Our target was a lipocalin-like domain-containing protein from Chitinophagaceae: MKKTLFLMMFAATAFMACNKNEGKPTSESVGKVLQQKTWRMTIYFDDGNDKLTNYTGYAFTFSANNSVMAVRNFVTKYGSWKDSMITDTVTKTKVASFYMDFGNEKPFRDLNKNWEIVTKDTKSIHLRQKDKPVNPYDEIYFNLNY

We started from this 78-residue helical minibinder: MEAAIKFLKKYLTKEEIQGLRDLIKDMIKRGFSKNGVAANMLYIVEQLVKDNPEGMRKFKELLPQLEDYFKEVYDELQ

Co-folded model of the target and the binder:
Amino acid sequence: MKKTLFLMMFAATAFMACNKNEGKPTSESVGKVLQQKTWRMTIYFDDGNDKLTNYTGYAFTFSANNSVMAVRNFVTKYGSWKDSMITDTVTKTKVASFYMDFGNEKPFRDLNKNWEIVTKDTKSIHLRQKDKPVNPYDEIYFNLNY
Amino acid sequence: MEAAIKFLKKYLTKEEIQGLRDLIKDMIKRGFSKNGVAANMLYIVEQLVKDNPEGMRKFKELLPQLEDYFKEVYDELQ
């Protein structure tokens, strides 16, 4: 059975006596949310194919100076991150983007892209990258771990 | 603090305990926050004991004490 730190979305209402572990919509940037603690990847699709096993067991920690570390036991992968506004080439409007760069080594090289923020709350971040409107290619869920 | 230290000595090797301290130092140098560092240490400890049912039960029981311990080590090594 997988250890799951569920970001549970049921419960009566979103704001009752909720604590941070129950997930709340937030106006904070995705970078600020990610800096709070550590996160595990719970979903990863590469062009619709489930490749989560490439990243199983890694926890991701983000720093204010734009560093990111993925650690599994004592195996560490270091990278950088940036959240920014980029111009959507189709609509010509600015949209929020989350960029990661883990260098050139697979499989972490595959995370090196600008990610669209689909949803964010205090316990779950849903990122997506698609080349076409009808065929989502890549997706990440980061779920709060500790 | 005493309970967290006893837990770590019982379920981790001396090398693993030193490895946690070394990683804390490195994370501090790289600008990771106290909360981020402590969470990372808890994750590693959990991974190291996950296949030991008694260790996992004690880990869950002592989670707040372990978190506090790693925050104190962060302050010590800062």
């Amino acid at each position: 059975m997988k250890k799951t730190l569920f970001l549970m979305m049921f419960a009566a209402t979103a704001f009752m006596a909720c604590n941070k572990n129950e997930g709340k919509p937030t106006s904070e940037s995705v970078g600020k949310v990610l800096q709070q603690k550590t996160w595990r990847m719970t979903i990863y699709f590469d062009d619709g194919n489930d490749k989560l096993t490439n990243y199983t067991g890694y926890a991701f920690t983000f720093s204010a100076n734009n560093s990111v570390m993925a650690v599994r036991n004592f195996v560490t992968k270091y990278g950088s991150w940036k959240d920014s506004m980029i111009t959507d080439t189709v609509t010509k409007t600015k949209v929020a983007s989350f960029y990661m760069d883990f260098g050139n080594e697979k499989p972490f090289r595959d995370l090196n892209k600008n990610w669209e923020i689909v949803t964010k709350d205090t316990k779950s971040i849903h990122l997506r990258q698609k080349d076409k409107p009808v065929n989502p290619y890549d997706e990440i869920y980061f779920n709060l771990n500790y | 603090m005493e309970a967290a230290i006893k837990f770590l000595k019982k379920y981790l090797t001396k090398e693993e305990i030193q490895g946690l301290r070394d990683l804390i130092k490195d994370m501090i140098k790289r600008g990771f926050s106290k909360n981020g560092v402590a969470a990372n240490m808890l994750y590693i400890v959990e991974q190291l004991v996950k296949d030991n049912p008694e260790g996992m039960r004690k880990f869950k029981e002592l989670l707040p004490q372990l978190e506090d311990y790693f925050k104190e080590v962060y302050d010590e090594l800062q």

Nothing here was measured: every structure and every outcome came from prediction.

The site lay largely on the target's strands. Binder helix 2 reached target M69, F74 and Y78, and the following loop laid F32 across T61, F62, S63 and S67 to M69. Helix 3 ran past target T38, A59 and V71, and joined helix 4 around Y146. Each trial was compared with the reference, the best design up to that point.

## Trial 1

A39->G/Y43->F ranked level with the starting design, which remained the reference. In helix 3, G39 gave up most of alanine's packing on target K37, T38 and Y146. F43 kept the ring contacts but, lacking a hydroxyl, lost the hydrogen bond to the target's G57 backbone. That bond looked dispensable, although new ones to T38 may have compensated.

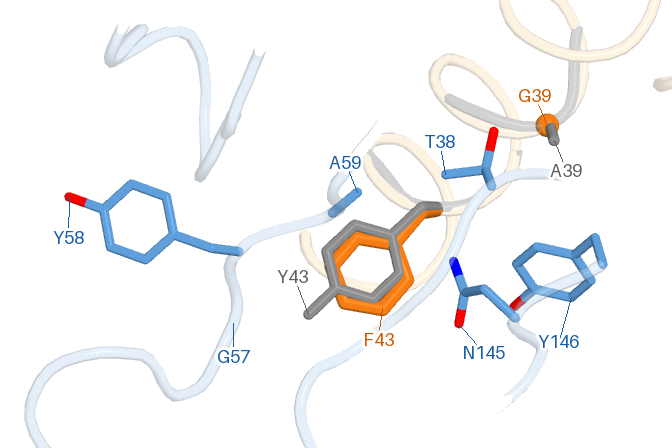
Y43->F/A39->G near target T38, G57, A59 and Y146, with the old binder overlaid on the new pose, old side chains gray, new ones orange and target residues blue. The close-ups each come from a single predicted structure, whose polar contacts are dashed; only those that persist from model to model count as bonds in the text.

## Trial 2

D26->E/V37->A ranked far better and became the reference. In helix 2, D26 had hydrogen-bonded to target Y78, which the longer glutamate only grazed. Position 37, in helix 3, had no stable target contact either way. The contacts did not explain this gain, and neither mutation could be credited alone.

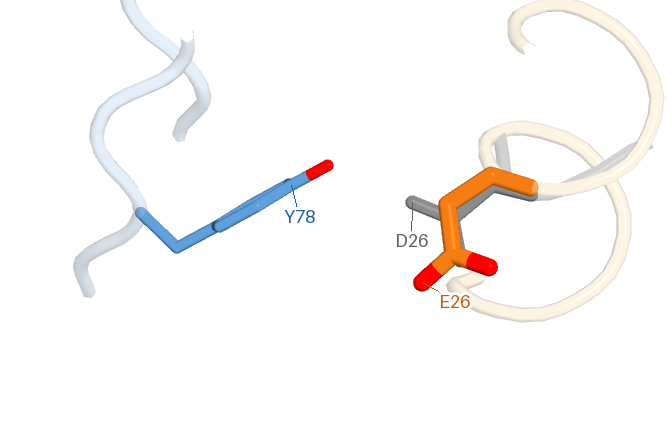
D26->E beside target Y78.

## Trial 3

F32->H/N40->L outperformed the reference in silico and replaced it. The loop histidine kept most of phenylalanine's footprint, releasing target V68 but hydrogen-bonding to S67. In helix 3, position 40 traded a hydrogen bond to target T61 for leucine packing on T38 and V71, a plausible match for their methyl groups. Binder R30 and N35 also gained hydrogen bonds, so the improvement had several possible sources.

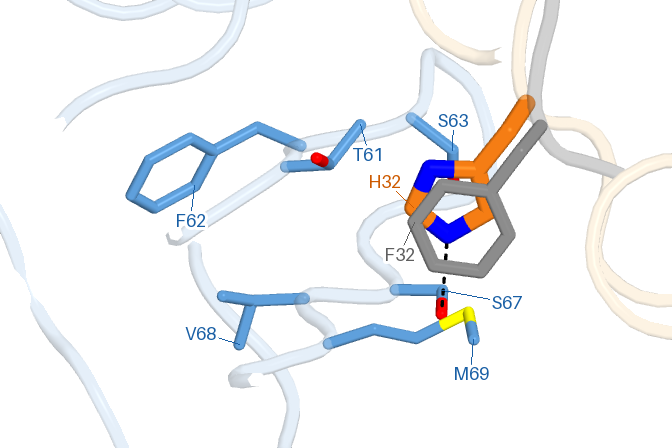
F32->H against target T61, S63, S67 and M69.

## Trial 4

With E2->I/Y11->F, the ranking hardly moved, and the reference stood. Both helix 1 positions lacked lasting contact with the target, so making them more hydrophobic added nothing to the interface.

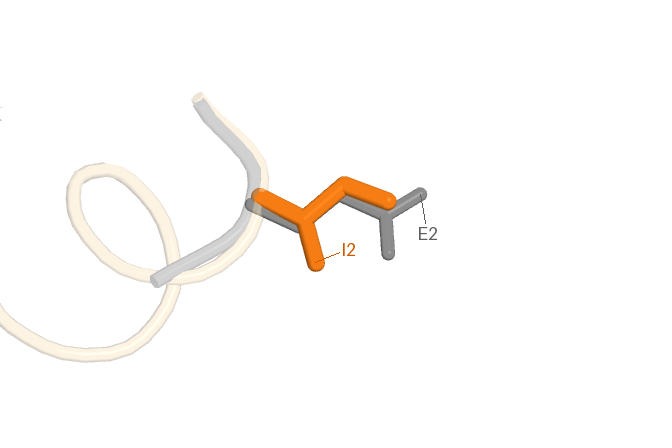
E2->I, with no target residue close enough to draw.

## Trial 5

E16->N/E26->P scored about even with the reference and was not kept. These helix 2 glutamates had rested on target F74 and Y78, and their shorter replacements only brushed those rings. Neither contact seemed essential, and even proline, which usually strains a helix, was tolerated.

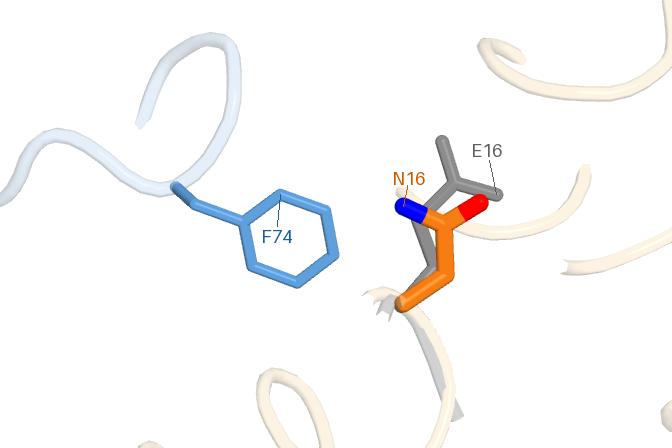
E16->N beside target F74.

## Trial 6

E16->D/L23->F scored far below the reference and was dropped. D16 drew back from target F74, while F23, also in helix 2, pressed on M69 and V71, which leucine had only skimmed. Binder H32 and N35 lost their hydrogen bonds to target S67 and Q36. Perhaps the ring disturbed the fit, though the aspartate may also have contributed.

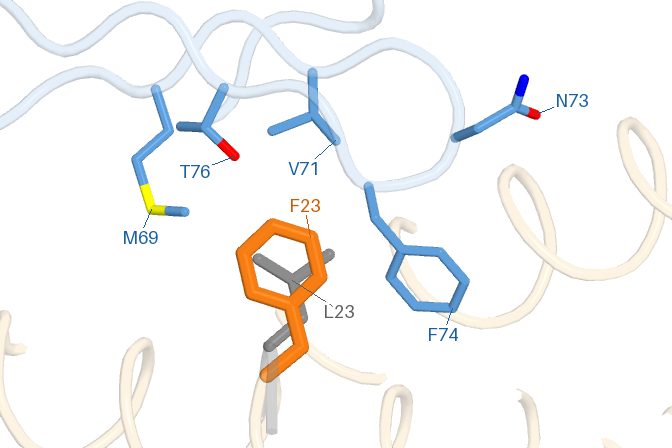
L23->F near target M69, V71 and F74.

## Trial 7

E16->F/H32->W also ranked far worse and was discarded. F16 still lay against target F74. W32 covered the loop's usual patch plus V68, and hydrogen-bonded to T61 instead of S67. Meanwhile binder M27 left T61 and I44 left F74, suggesting that the added bulk came at the expense of other packing.

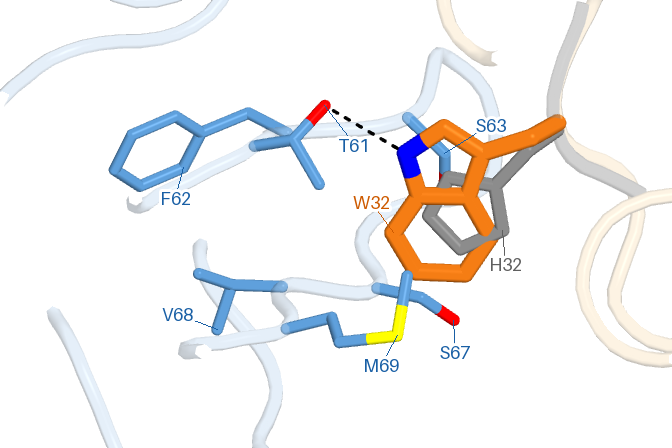
H32->W at target T61, S63, S67 and M69, with the old binder overlaid on the new pose.

## Trial 8

H32->F/Y43->E underperformed in silico, leaving the reference in place. F32 regained target V68 and lost the S67 hydrogen bond. E43 left G57 but formed a salt bridge with the target's R40 and a hydrogen bond to N145. Attractive as those looked, they may not have repaid the loss of an aromatic ring beside A59 and Y146.

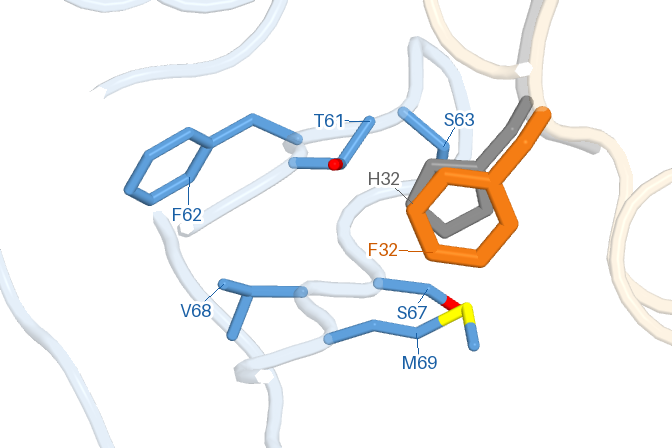
H32->F against target T61, S63, V68 and M69.

## Trial 9

Y11->F/Y69->H ranked alongside the reference and was set aside. These binder positions, in helices 1 and 4, made no steady target contact before or after, consistent with the flat result.

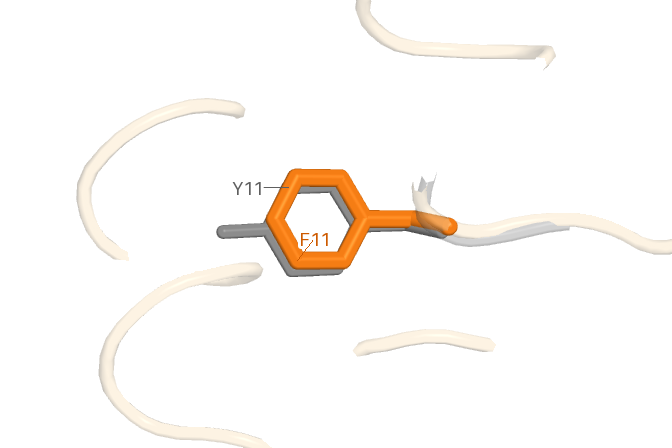
Y11->F, with no target residue near enough to show.

## Trial 10

R30->H/I44->T left the ranking essentially unchanged, so the reference stayed. At the end of helix 2, histidine preserved arginine's packing on target Y78 and the backbone hydrogen bond to S63. In helix 3, threonine held on to F74 and added N73. Both positions apparently accepted another side chain that kept these contacts.

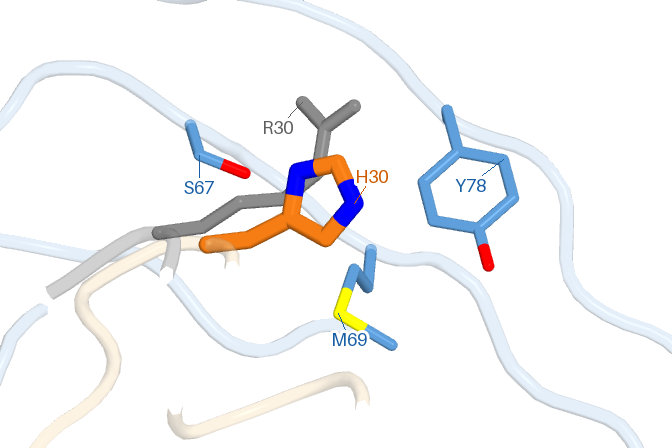
R30->H near target S67, M69 and Y78.

## Trial 11

G36->D/Y43->K ranked far worse and was rejected. The variant could not be placed on the target with confidence, so its contacts were unknown. Binder G36 had sat close to target Q36, K37, T38 and T61, possibly with little room for a side chain. Lysine at 43 removed the ring and may have brought a like charge near target R40.

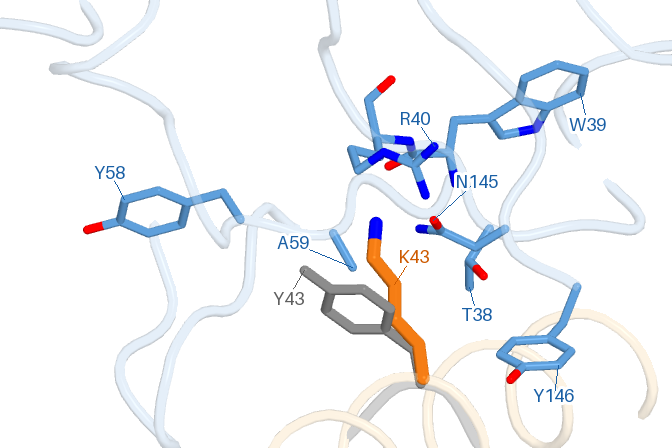
Y43->K near target R40, A59 and Y146, with the variant overlaid on the earlier pose.

## Trial 12

E16->F/L23->Y underperformed heavily in silico and was not adopted. F16 stayed on target F74, while Y23 packed on V71 and F74 and hydrogen-bonded to T76. Yet binder H32, N35 and L40 each lost a contact. Both aromatics tried at 23 had now accompanied large drops, hinting at crowding, but position 16 had changed each time too.

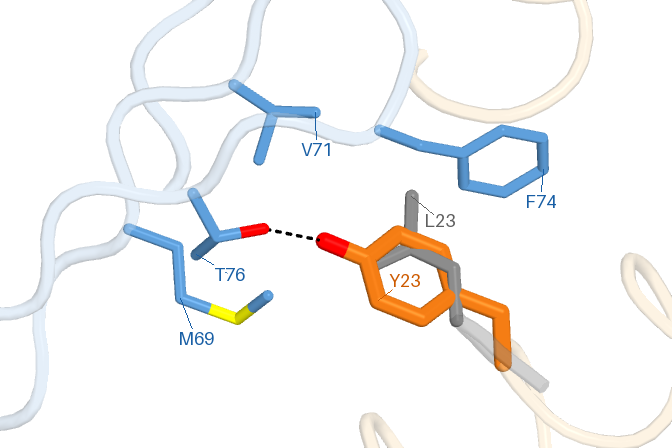
L23->Y among target M69, V71, F74 and T76.

## Trial 13

Y43->R/L63->A scored far below the reference, which was retained. No reliable binding pose emerged. Both original residues had packed on target Y146, from helices 3 and 4. Swapping one for a charge and shortening the other plausibly dismantled the pocket around that ring.

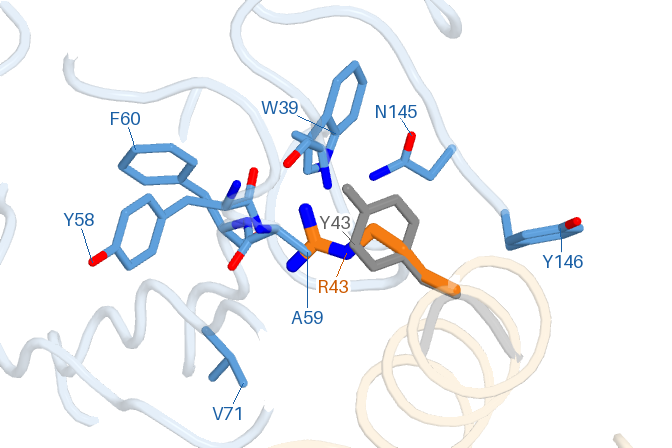
Y43->R near target A59, N145 and Y146, with the variant overlaid on the earlier pose.

## Trial 14

H32->T/L42->I ranked worse and was not carried forward. In helix 3, isoleucine still packed on target Y146. T32 hydrogen-bonded to S63 but lost all of histidine's packing. That was the likelier cost, since a small side chain cannot cover the strands as a flat ring does.

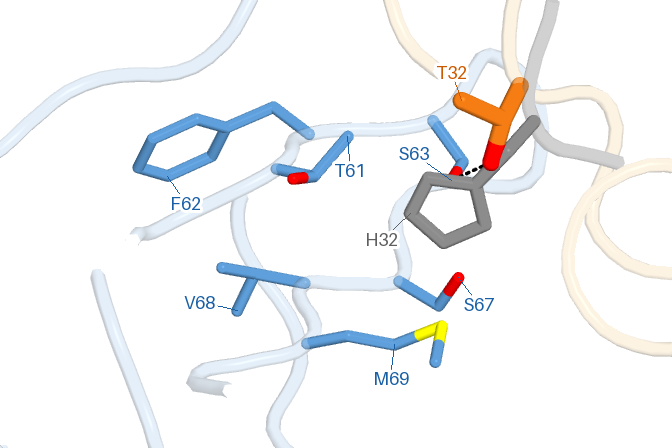
H32->T near target T61, S63, S67 and M69.

## Trial 15

For L40->R/L48->W, the design ranked far worse, and the reference held. The prediction gave no trustworthy placement. These helix 3 leucines had packed on target T38 and V71, and on F74, respectively. Burying a charge at 40 or crowding in an indole at 48 could each have spoiled the fit.

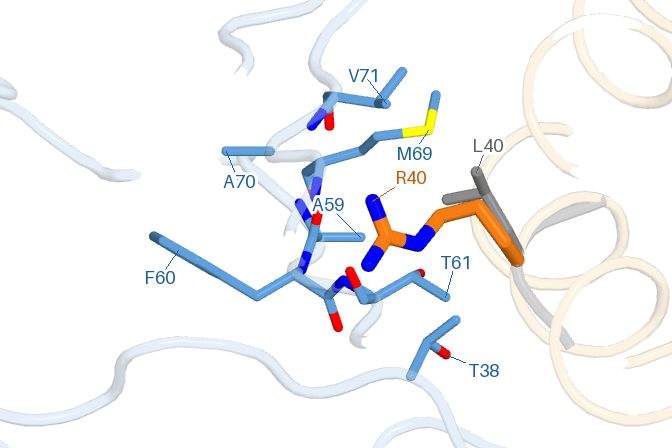
L40->R near target T38, T61 and V71, with the variant overlaid on the earlier pose.

## Trial 16

H32->F/E67->K scored above the reference and took its place. F32 again exchanged the hydrogen bond to target S67 for packing on V68. Binder position 67, in helix 4, had no persistent target contact, so the contacts could not explain any effect of its charge reversal. Recall that H32->F had also appeared in trial 8: this result pointed toward Y43->E as the liability there.

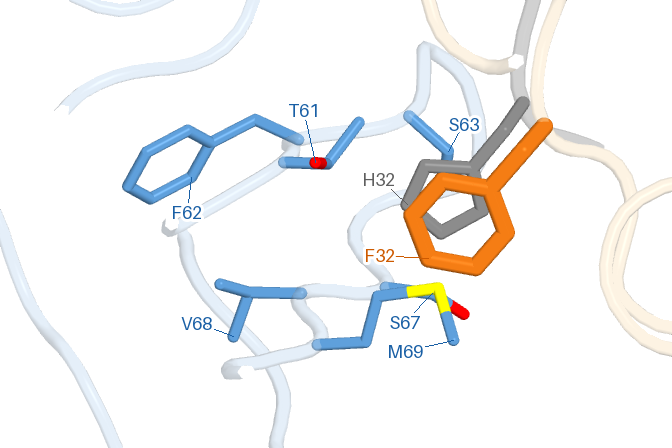
H32->F over target T61, S63, V68 and M69.

## Trial 17

M1->S/E16->N ranked about the same as the new reference and was left out. The binder's first residue stayed off the interface, and N16 again loosened the contact with target F74 at no evident cost.

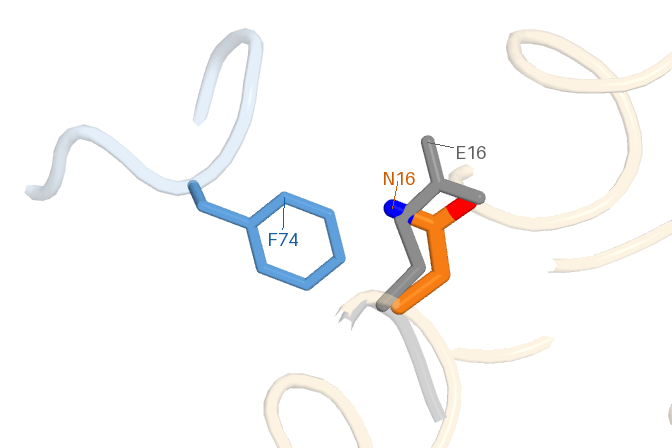
E16->N next to target F74.

## Trial 18

M1->S/R57->K scored on a par with the reference, which was kept. Neither the binder's N-terminus nor position 57 in helix 4 engaged the target steadily, and lysine preserved the positive charge.

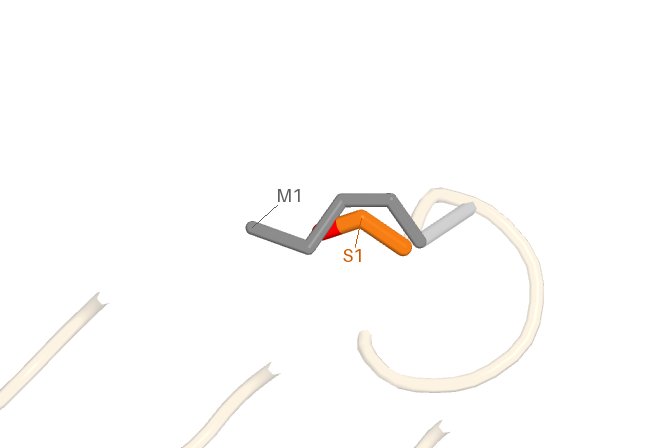
M1->S, with no target residue within drawing range.

## The resulting design

The best design came from trial 16: MEAAIKFLKKYLTKEEIQGLRDLIKEMIKRGFSKNGAAALMLYIVEQLVKDNPEGMRKFKELLPQLKDYFKEVYDELQ

It carried D26->E/V37->A/N40->L/E67->K, with position 32 back at phenylalanine. It ranked far better than the start, and its predicted interface was confident.

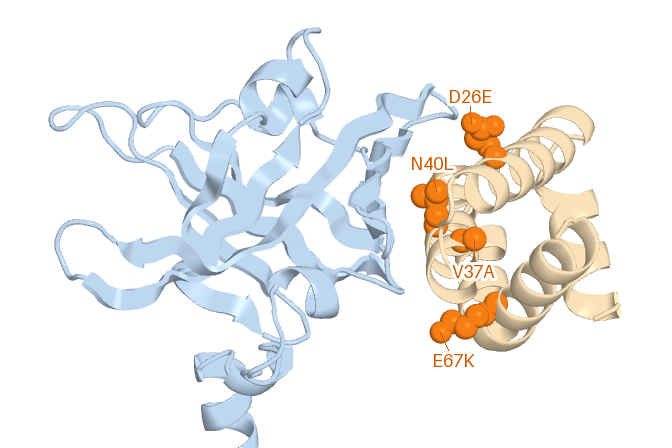
The final complex, with the target pale blue, the binder pale orange and side chains that differ from the start as orange spheres.

So what did this target want? With the caution that mutations always came in pairs, the predictions favored a modest ring, phenylalanine or histidine, at binder position 32, covering the strands around target T61 and M69 beside binder M27. They favored an aromatic at 43, with L42, F59 and L63 enclosing target Y146 and E46 hydrogen-bonding to it. Leucine suited position 40 against target V71, while binder L20, I44 and L48 surrounded F74. E26, A37 and K67 came with gains that the contacts left unexplained.

The predictions argued against a charge at 43, threonine or tryptophan at 32, and aromatics at 23. More tentatively, they warned against a charge at 36 or 40, extra bulk at 48 and shortening L63. Across these trials, a new hydrogen bond or salt bridge was a poor guide to the ranking when existing packing was lost.